Interviewer: What is the target, and where is the site?

Designer: It is a DUF6457 domain-containing protein from Nakamurella, possibly just one domain of it. The site is mostly helical. All structures and outcomes here come from computational prediction of the interface, not from measurement.

Interviewer: The target reads: MSTLEDWLTDASAALSLPPGLVTEQVRDDLLDLTRDIAHNVARIAGPLTCYLVGMAVVNGADPAAAVAQLKRLIEQREPSPEAKPTA

The starting nanobody, numbered sequentially along its chain, reads: QVQLQESGGGLVQAGGSLRLSCTASGRTSDILTMGWFRQAPGKEREFVATVYVDFGYTDYADSVKGRFTISRDNAKNTVYLQMNSLKPEDTAVYYCAAKLSRGAGETERKRYWGQGTQVTVSS

Predicted structure:
């Protein structure tokens, strides 16, 4: 078991959530989105945006679709001065 | 397009060590993860180790945890697999693998594989 899997299991239990909500696909999509946000918006926006994705999912959105919608929004923006380039 | 080139395979006695290298070229800024899979004859390809390149998070298959270490150089285009305490059951073709960023219009995440490098562990 990885430290990440152990943590997500414990955190899910603490929040009274079923285990396994963070699938490999959800993990990859959220990390991918976080990298896009850091490059084009601001690093601090990453965790905050992930919270919004969670709220959309609670309201019935598919997680992958919500991430795709936000990536489209980012693609329509010019990079912010606060965005940190990743080389 | 991303191209992956492995090196470092060979023949080693049980208990020995090898270090594999994989260098990525092409559109490397799109790489989300780099890692290693292996395939023994007659078996399915299995996960060995991965690193999320911009986050530094690593993960390992249970069968290699504590013996293998994945690392990345400062250029972020090359990953290494340090394999210690090798066993005959580690004998396989080792493939470098990369998962890429998925674009907003893409339904599936693109993955690329190297050609593979043979690791043989004699008893």
């Amino acid at each position: 078991m990885s430290t990440l899997e152990d943590w997500l299991t414990d955190a899910s239990a603490a929040l009274s959530l079923p285990p396994g909500l963070v699938t490999e696909q959800v993990r990859d999509d959220l990390l991918d989105l976080t990298r896009d946000i850091a490059h084009n918006v601001a690093r601090i926006a990453g965790p905050l945006t992930c919270y919004l994705v969670g709220m959309a999912v609670v309201n019935g959105a598919d997680p992958a679709a919500a991430v795709a919608q936000l990536k489209r929004l980012i693609e329509q923006r010019e990079p912010s001065p606060e965005a940190k380039p990743t080389a | 397009q991303v191209q992956l080139q492995e090196s470092g395979g060979g023949l080693v006695q049980a208990g020995g060590s090898l270090r594999l290298s994989c260098t990525a070229s092409g559109r490397t800024s799109d790489i989300l993860t780099m890692g290693w899979f292996r395939q023994a004859p007659g078996k399915e390809r299995e996960f060995v180790a991965t690193v999320y390149v911009d986050f530094g998070y690593t993960d390992y298959a249970d069968s290699v945890k504590g013996r293998f270490t994945i690392s990345r150089d400062n250029a972020k285009n090359t990953v290494y697999l340090q394999m210690n305490s090798l066993k005959p059951e580690d004998t396989a073709v080792y493939y470098c693998a990369a998962k890429l960023s998925r674009g907003a219009g893409e339904t599936e995440r693109k993955r690329y594989w190297g050609q593979g490098t043979q690791v043989t562990v004699s008893s």

Mutated positions are the binder's, and the residues they touch are the target's. What about L32T+F55Y+Y57F+S101R?

Designer: Leu32 in CDR1 rests on Asp28. In CDR2, Phe55 packs against Leu31 and Thr34, and Tyr57 against Leu4. Ser101 in CDR3 hydrogen-bonds to Asp32 and Arg35. Predicted affinity falls sharply, and no reliable pose emerges. Arginine may be too bulky and positive beside Arg35.

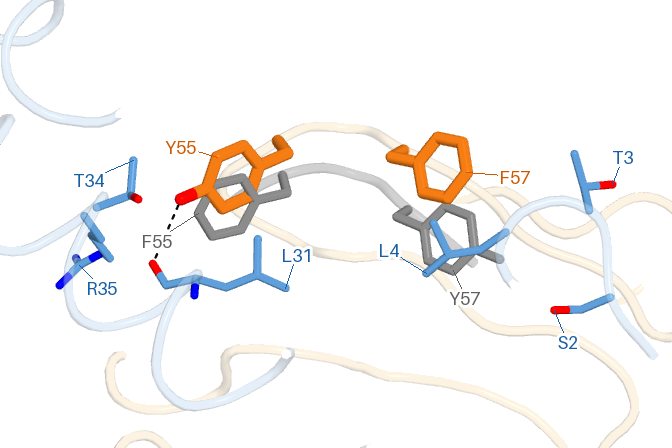
F55Y and Y57F near target Leu4, Leu31 and Thr34, with old side chains gray, new ones orange and target residues blue. The close-ups each come from a single predicted structure, whose polar contacts are dashed; the text goes by what most predictions agree on, which may be fewer bonds.

Interviewer: And Y52H+Y57R+G103N?

Designer: Tyr52 hydrogen-bonds to Arg27 and Asp28 and touches Leu31, Tyr57 meets Leu4, and Gly103 has no steady partner. This variant ranks far lower, without a dependable pose. Both tyrosine replacements may suit the target's leucines poorly.

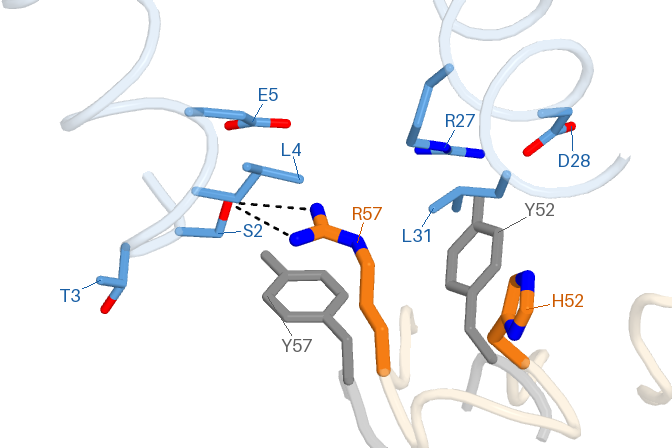
Y52H and Y57R near target Leu4, Arg27, Asp28 and Leu31.

Interviewer: What does D30E+Y52Q+D54G do?

Designer: Asp30 makes a backbone hydrogen bond to Arg35, Asp54 salt-bridges it, and Tyr52 covers Leu31. The variant is a much poorer predicted binder, with uncertain placement. Losing both ring and salt bridge could explain it.

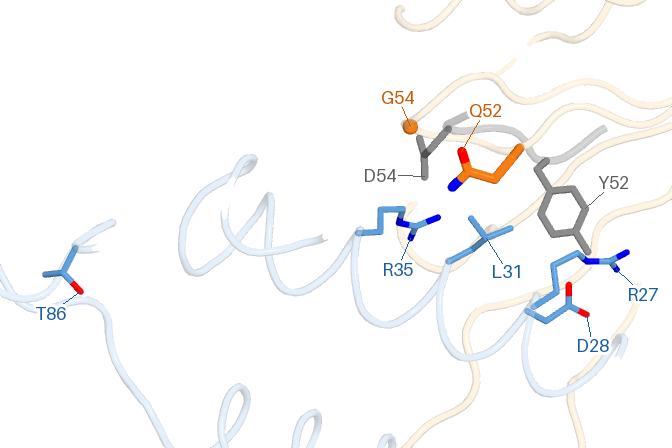
Y52Q and D54G near target Asp28, Leu31 and Arg35.

Interviewer: How about S29A+D30S+F55Y+R102Q?

Designer: Ser29 grazes Arg35, Asp30 bonds to it, Phe55 lies on Leu31 and Thr34, and Arg102 salt-bridges Asp29. Predicted affinity rises, making this the current lead. Tyr55 hydrogen-bonds to the backbone of Leu31 and Arg35. Ser30 keeps the backbone bond to Arg35, and Gln102 keeps one to Asp32 but loses the salt bridge. Binder Thr107 now reaches Gln25 and Ala64. The added contacts may help, though no mutation is isolated.

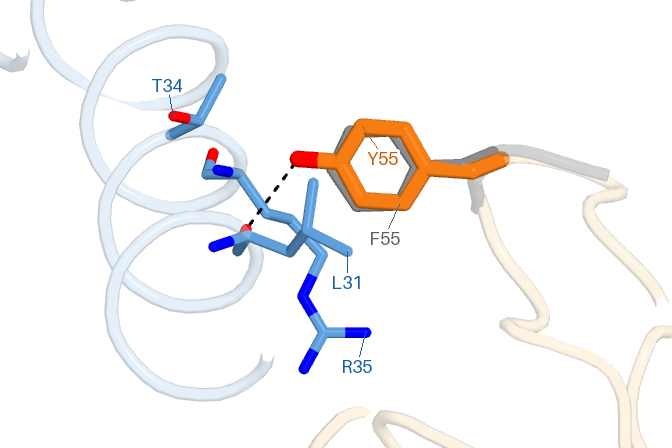
F55Y near target Leu31, Thr34 and Arg35.

Interviewer: From there, D54E+S101M+R109N?

Designer: Asp54 pairs with Arg35, Ser101 bonds to Asp32 and Arg35, and Arg109 in CDR3 packs on Asp28 while salt-bridging Asp29 and Asp32. The variant underperforms badly in silico, finding no trustworthy pose. Stripping serine's hydroxyl and arginine's charge from this acidic patch is plausibly costly.

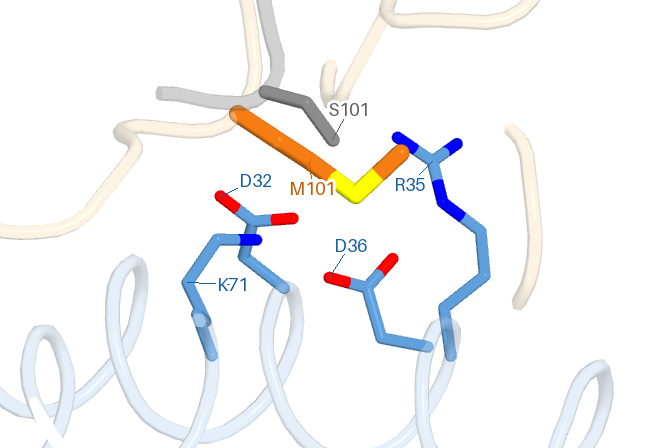
S101M laid onto the earlier pose, near target Asp32, Arg35 and Asp36.

Interviewer: And D59S+E106Y+T107A?

Designer: Asp59 brushes Ser2, Glu106 brushes Ala68, and Thr107 meets Gln25 and Ala64. It ranks lower. Ser59 loses contact and Ala107 hardly reaches Gln25, while Tyr106 takes over the Gln25 backbone bond and packs against Ala64, Ala65 and Ala68. The contacts don't clearly explain the drop.

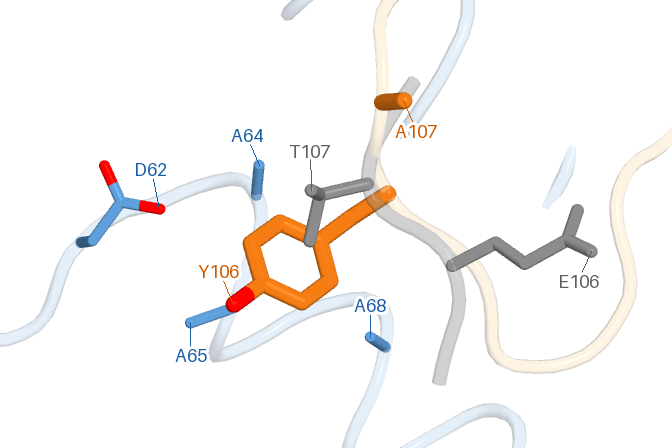
E106Y and T107A near target Ala64, Ala65 and Ala68.

Interviewer: What happens with V53Q+Y57F+R109H?

Designer: Val53 skims Arg35, Tyr57 sits on Leu4, and Arg109 engages the aspartates. Predicted affinity falls steeply, leaving the pose unresolved. Histidine, shorter and mostly neutral, probably cannot replace those salt bridges.

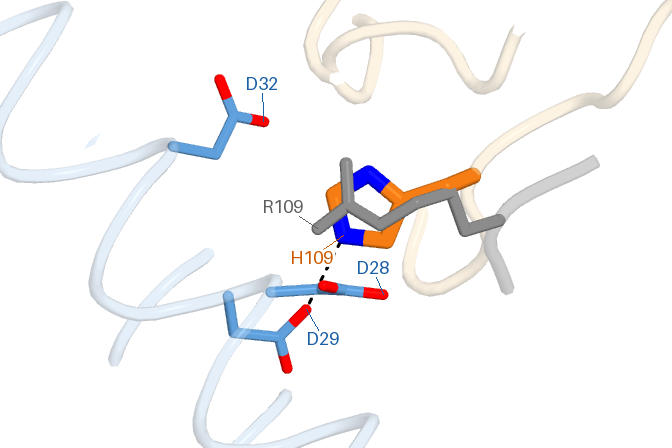
R109H near target Asp28, Asp29 and Asp32.

Interviewer: And R27K+Y55F+G103R?

Designer: Binder Arg27 and Gly103 lack steady partners, while Tyr55 bonds to the target backbone. This is a better predicted binder and becomes the current lead. Lys27 stays free, Phe55 returns to Leu31 and Thr34, and Arg103 forms salt bridges with Glu75 and Glu78. Binder residues 102 and 104 gain Lys71, while contacts around Arg35 rearrange. The new charge pairing is the likeliest benefit.

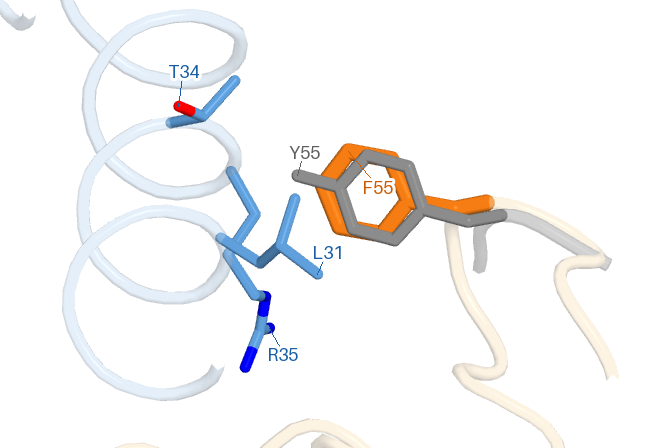
Y55F near target Leu31, Thr34 and Arg35.

Interviewer: What of K27R+R103P+E106T+R109L?

Designer: Lys27 and Glu106 touch nothing consistently, whereas Arg103 and Arg109 each hold an acidic patch. It ranks far lower, with no convincing pose, probably because both patches lose their positive partner.

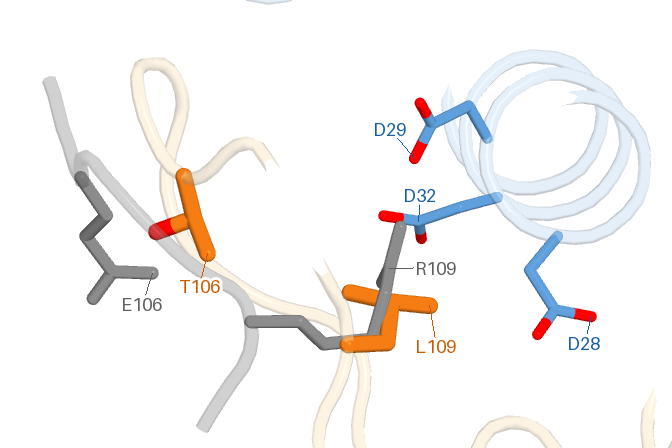
R109L and E106T near target Asp28, Asp29 and Asp32.

Interviewer: How does F55Y+S101H+R109K fare?

Designer: Phe55 covers Leu31 and Thr34, and Ser101 and Arg109 share Asp32. A much poorer predicted binder results, with no settled placement. Tyr55 was tolerated earlier, so I suspect crowding by histidine, or lysine's inability to mimic arginine's broad, hydrogen-bonding tip.

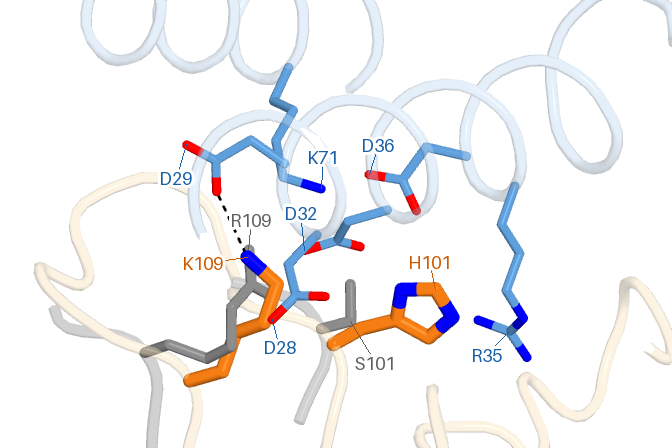
R109K and S101H near target Asp29, Asp32 and Arg35.

Interviewer: And G26R+S30E+R103K?

Designer: Gly26 is free, Ser30 grazes Arg35, and Arg103 pairs with Glu75 and Glu78. The variant underperforms in silico. Arg26 finds no partner and Glu30 gains a salt bridge to Arg35, but Lys103 holds neither glutamate. Positive charge alone seems insufficient there.

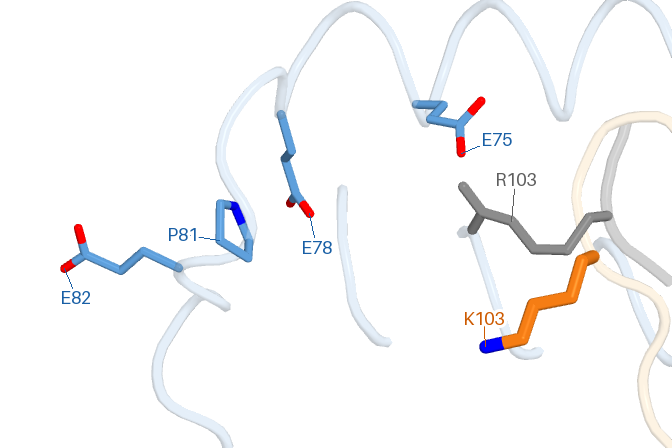
R103K near target Glu75 and Glu78.

Interviewer: What about S30M+F55D+T58Y+K99G?

Designer: Ser30 is marginal and Thr58 has no partner, but Phe55 packs on Leu31 and Thr34, and Lys99 salt-bridges Glu24 and Asp28. Predicted affinity falls heavily, and docking is unreliable. Losing hydrophobic packing and charge pairing together is the likely cause.

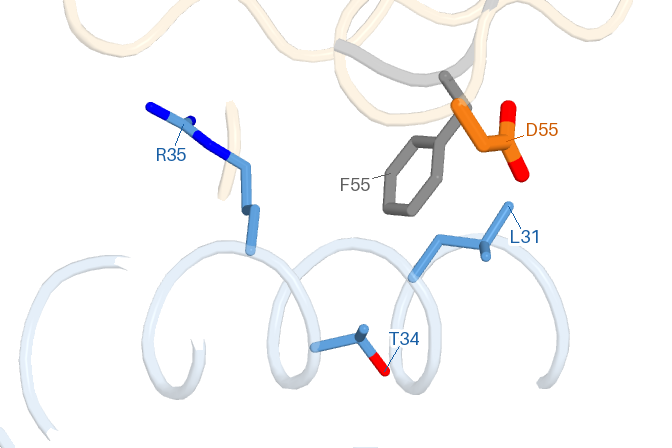
F55D laid onto the earlier pose, near target Leu31, Thr34 and Arg35.

Interviewer: And F55T+Q102K+R109S?

Designer: Phe55 covers Leu31, Gln102 makes backbone bonds to Asp32 and Lys71, and Arg109 bridges Asp29 and Asp32. It ranks far lower and lacks a credible pose. Threonine and serine are probably too short to fill those roles.

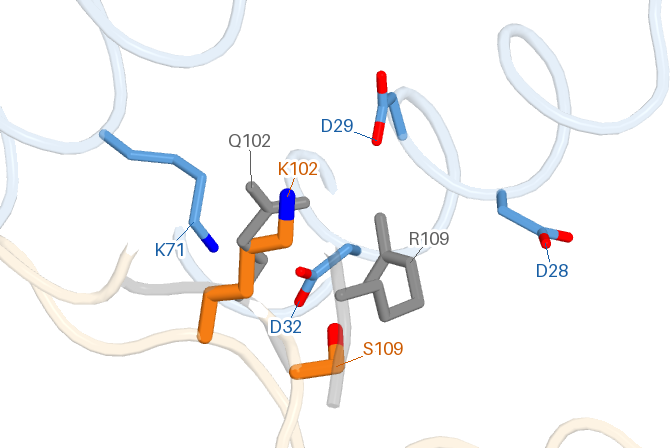
Q102K and R109S near target Asp29, Asp32 and Lys71.

Interviewer: How about K27V+Y57S+R103A?

Designer: Lys27 is unengaged, Tyr57 rests on Leu4, and Arg103 holds the glutamates. This is a far poorer predicted binder. No new side chain makes steady contact, the pose shifts, and binder Tyr52 loses its hydrogen bonds. Releasing contacts on opposite sides of the site may be responsible.

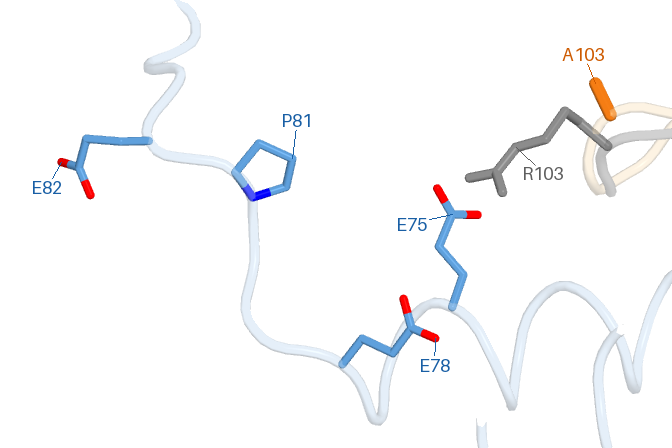
R103A near target Glu75 and Glu78.

Interviewer: What does Y52F+D54E+R111E do?

Designer: Tyr52 bonds to Arg27 and Asp28, Asp54 salt-bridges Arg35, and Arg111 barely reaches Glu24. The variant outperforms the current lead in silico and replaces it. The pose shifts: Phe52 packs on Leu31 and Arg35, Glu54 lies along Arg35 and hydrogen-bonds to His39, and Glu111 is free. Binder Phe55 moves from Leu31 toward Ala38, Tyr57 leaves Leu4, and framework Phe47 meets Ser2. Dropping the hydroxyl and lengthening the acid may allow a better seating. It also suggests D54E was not the main problem earlier.

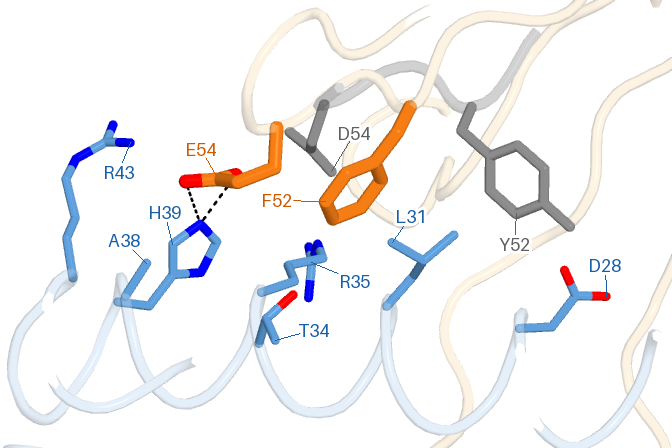
Y52F and D54E near target Leu31, Arg35 and His39.

Interviewer: From there, F52W+E54L+F55T?

Designer: Phe52 touches Leu31 and Arg35, Glu54 bonds to His39, and Phe55 spans Thr34, Ala38 and Arg43. Predicted affinity falls a long way, with no firm pose. Tryptophan may crowd, leucine cannot make that hydrogen bond, and threonine covers less surface.

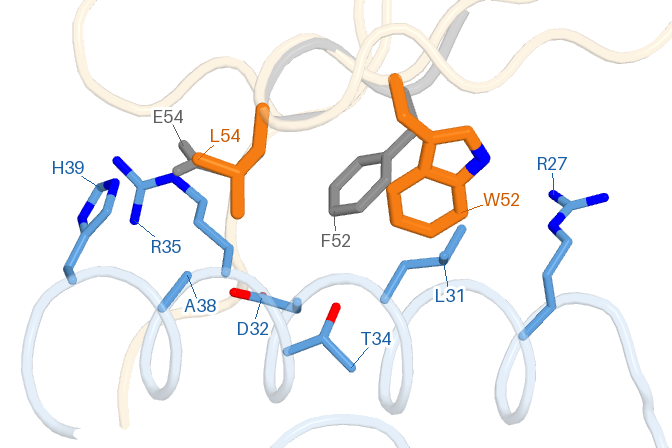
E54L and F52W laid onto the earlier pose, near target Leu31, Arg35 and His39.

Interviewer: And A29P+L32Y+D59V+S101T?

Designer: Ala29, through its backbone, Leu32 and Ser101 all meet Arg35, while Asp59 now hydrogen-bonds to Ser2 and the backbone of Thr3 and Leu4. It underperforms severely in silico, its placement uncertain. Valine cannot make aspartate's bonds, and extra bulk around Arg35 may also hurt.

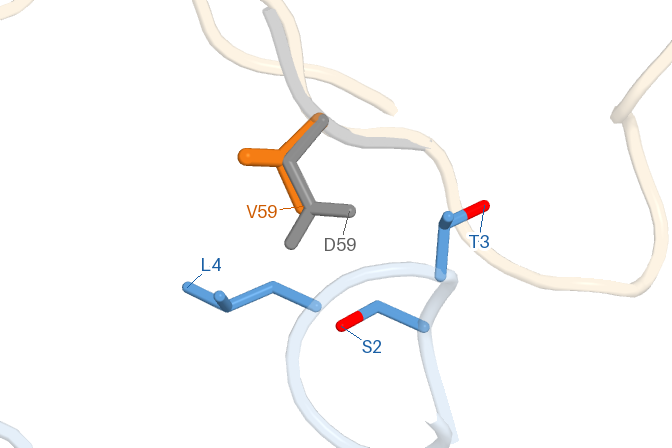
D59V laid onto the earlier pose, near target Ser2, Thr3 and Leu4.

Interviewer: What about I31H+L32V+R109L?

Designer: Ile31 skims Arg35, Leu32 packs on Asp32 and Arg35, and Arg109 engages the aspartates. The variant ranks far lower, with no reliable pose. Again, an uncharged replacement for Arg109 is a likely contributor.

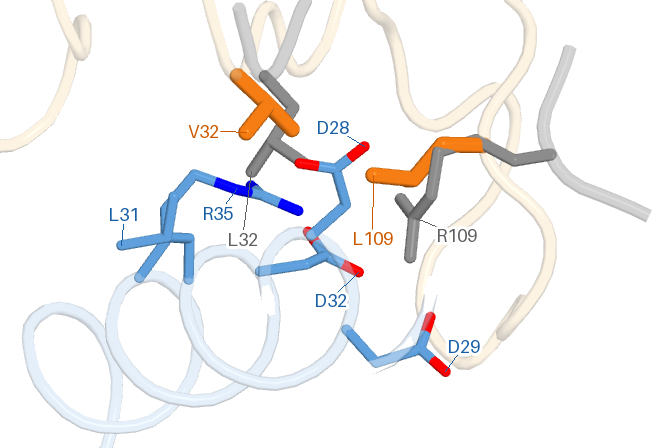
R109L and L32V near target Asp28, Asp29, Asp32 and Arg35.

Interviewer: Which design is best overall?

Designer: The one carrying R27K+S29A+D30S+Y52F+D54E+R102Q+G103R+R111E. It is a far better predicted binder than the start, with a confidently modelled interface. Its sequence is: QVQLQESGGGLVQAGGSLRLSCTASGKTASILTMGWFRQAPGKEREFVATVFVEFGYTDYADSVKGRFTISRDNAKNTVYLQMNSLKPEDTAVYYCAAKLSQRAGETERKEYWGQGTQVTVSS

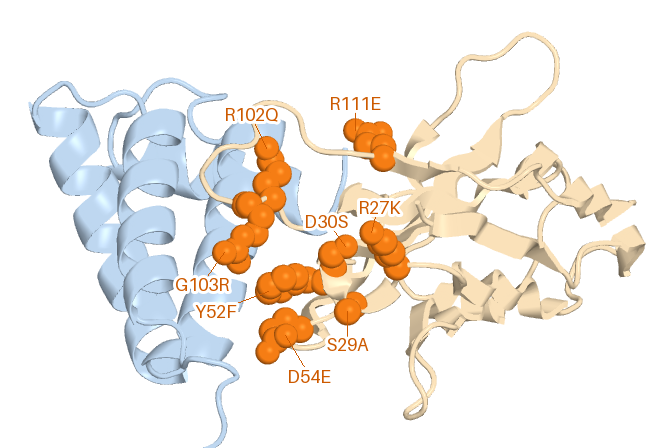
The final complex, with target pale blue, binder pale orange and side chains differing from the start as orange spheres.

Interviewer: So what does this target want?

Designer: The predictions favor positive binder residues facing its acidic patches: Lys99 for Glu24 and Asp28, Arg109 for Asp29 and Asp32, and Arg103 for Glu75 and Glu78. They favor a small Ser101 between target Asp32 and Arg35, with binder Leu32 packed alongside. In CDR2, they favor phenylalanine or tyrosine at 52 and 55 against the helix from Leu31 to Ala38, and an acid at 54 near Arg35 and His39. Binder Asp59 and framework Tyr60, Asp62 and Lys65 hydrogen-bond to the target's N-terminus.

Mutations came in groups, so individual blame is inferred. Still, the predictions argue against enlarging Ser101, replacing Tyr57, removing the rings at 52 and 55, or exchanging Arg103 or Arg109, even for lysine.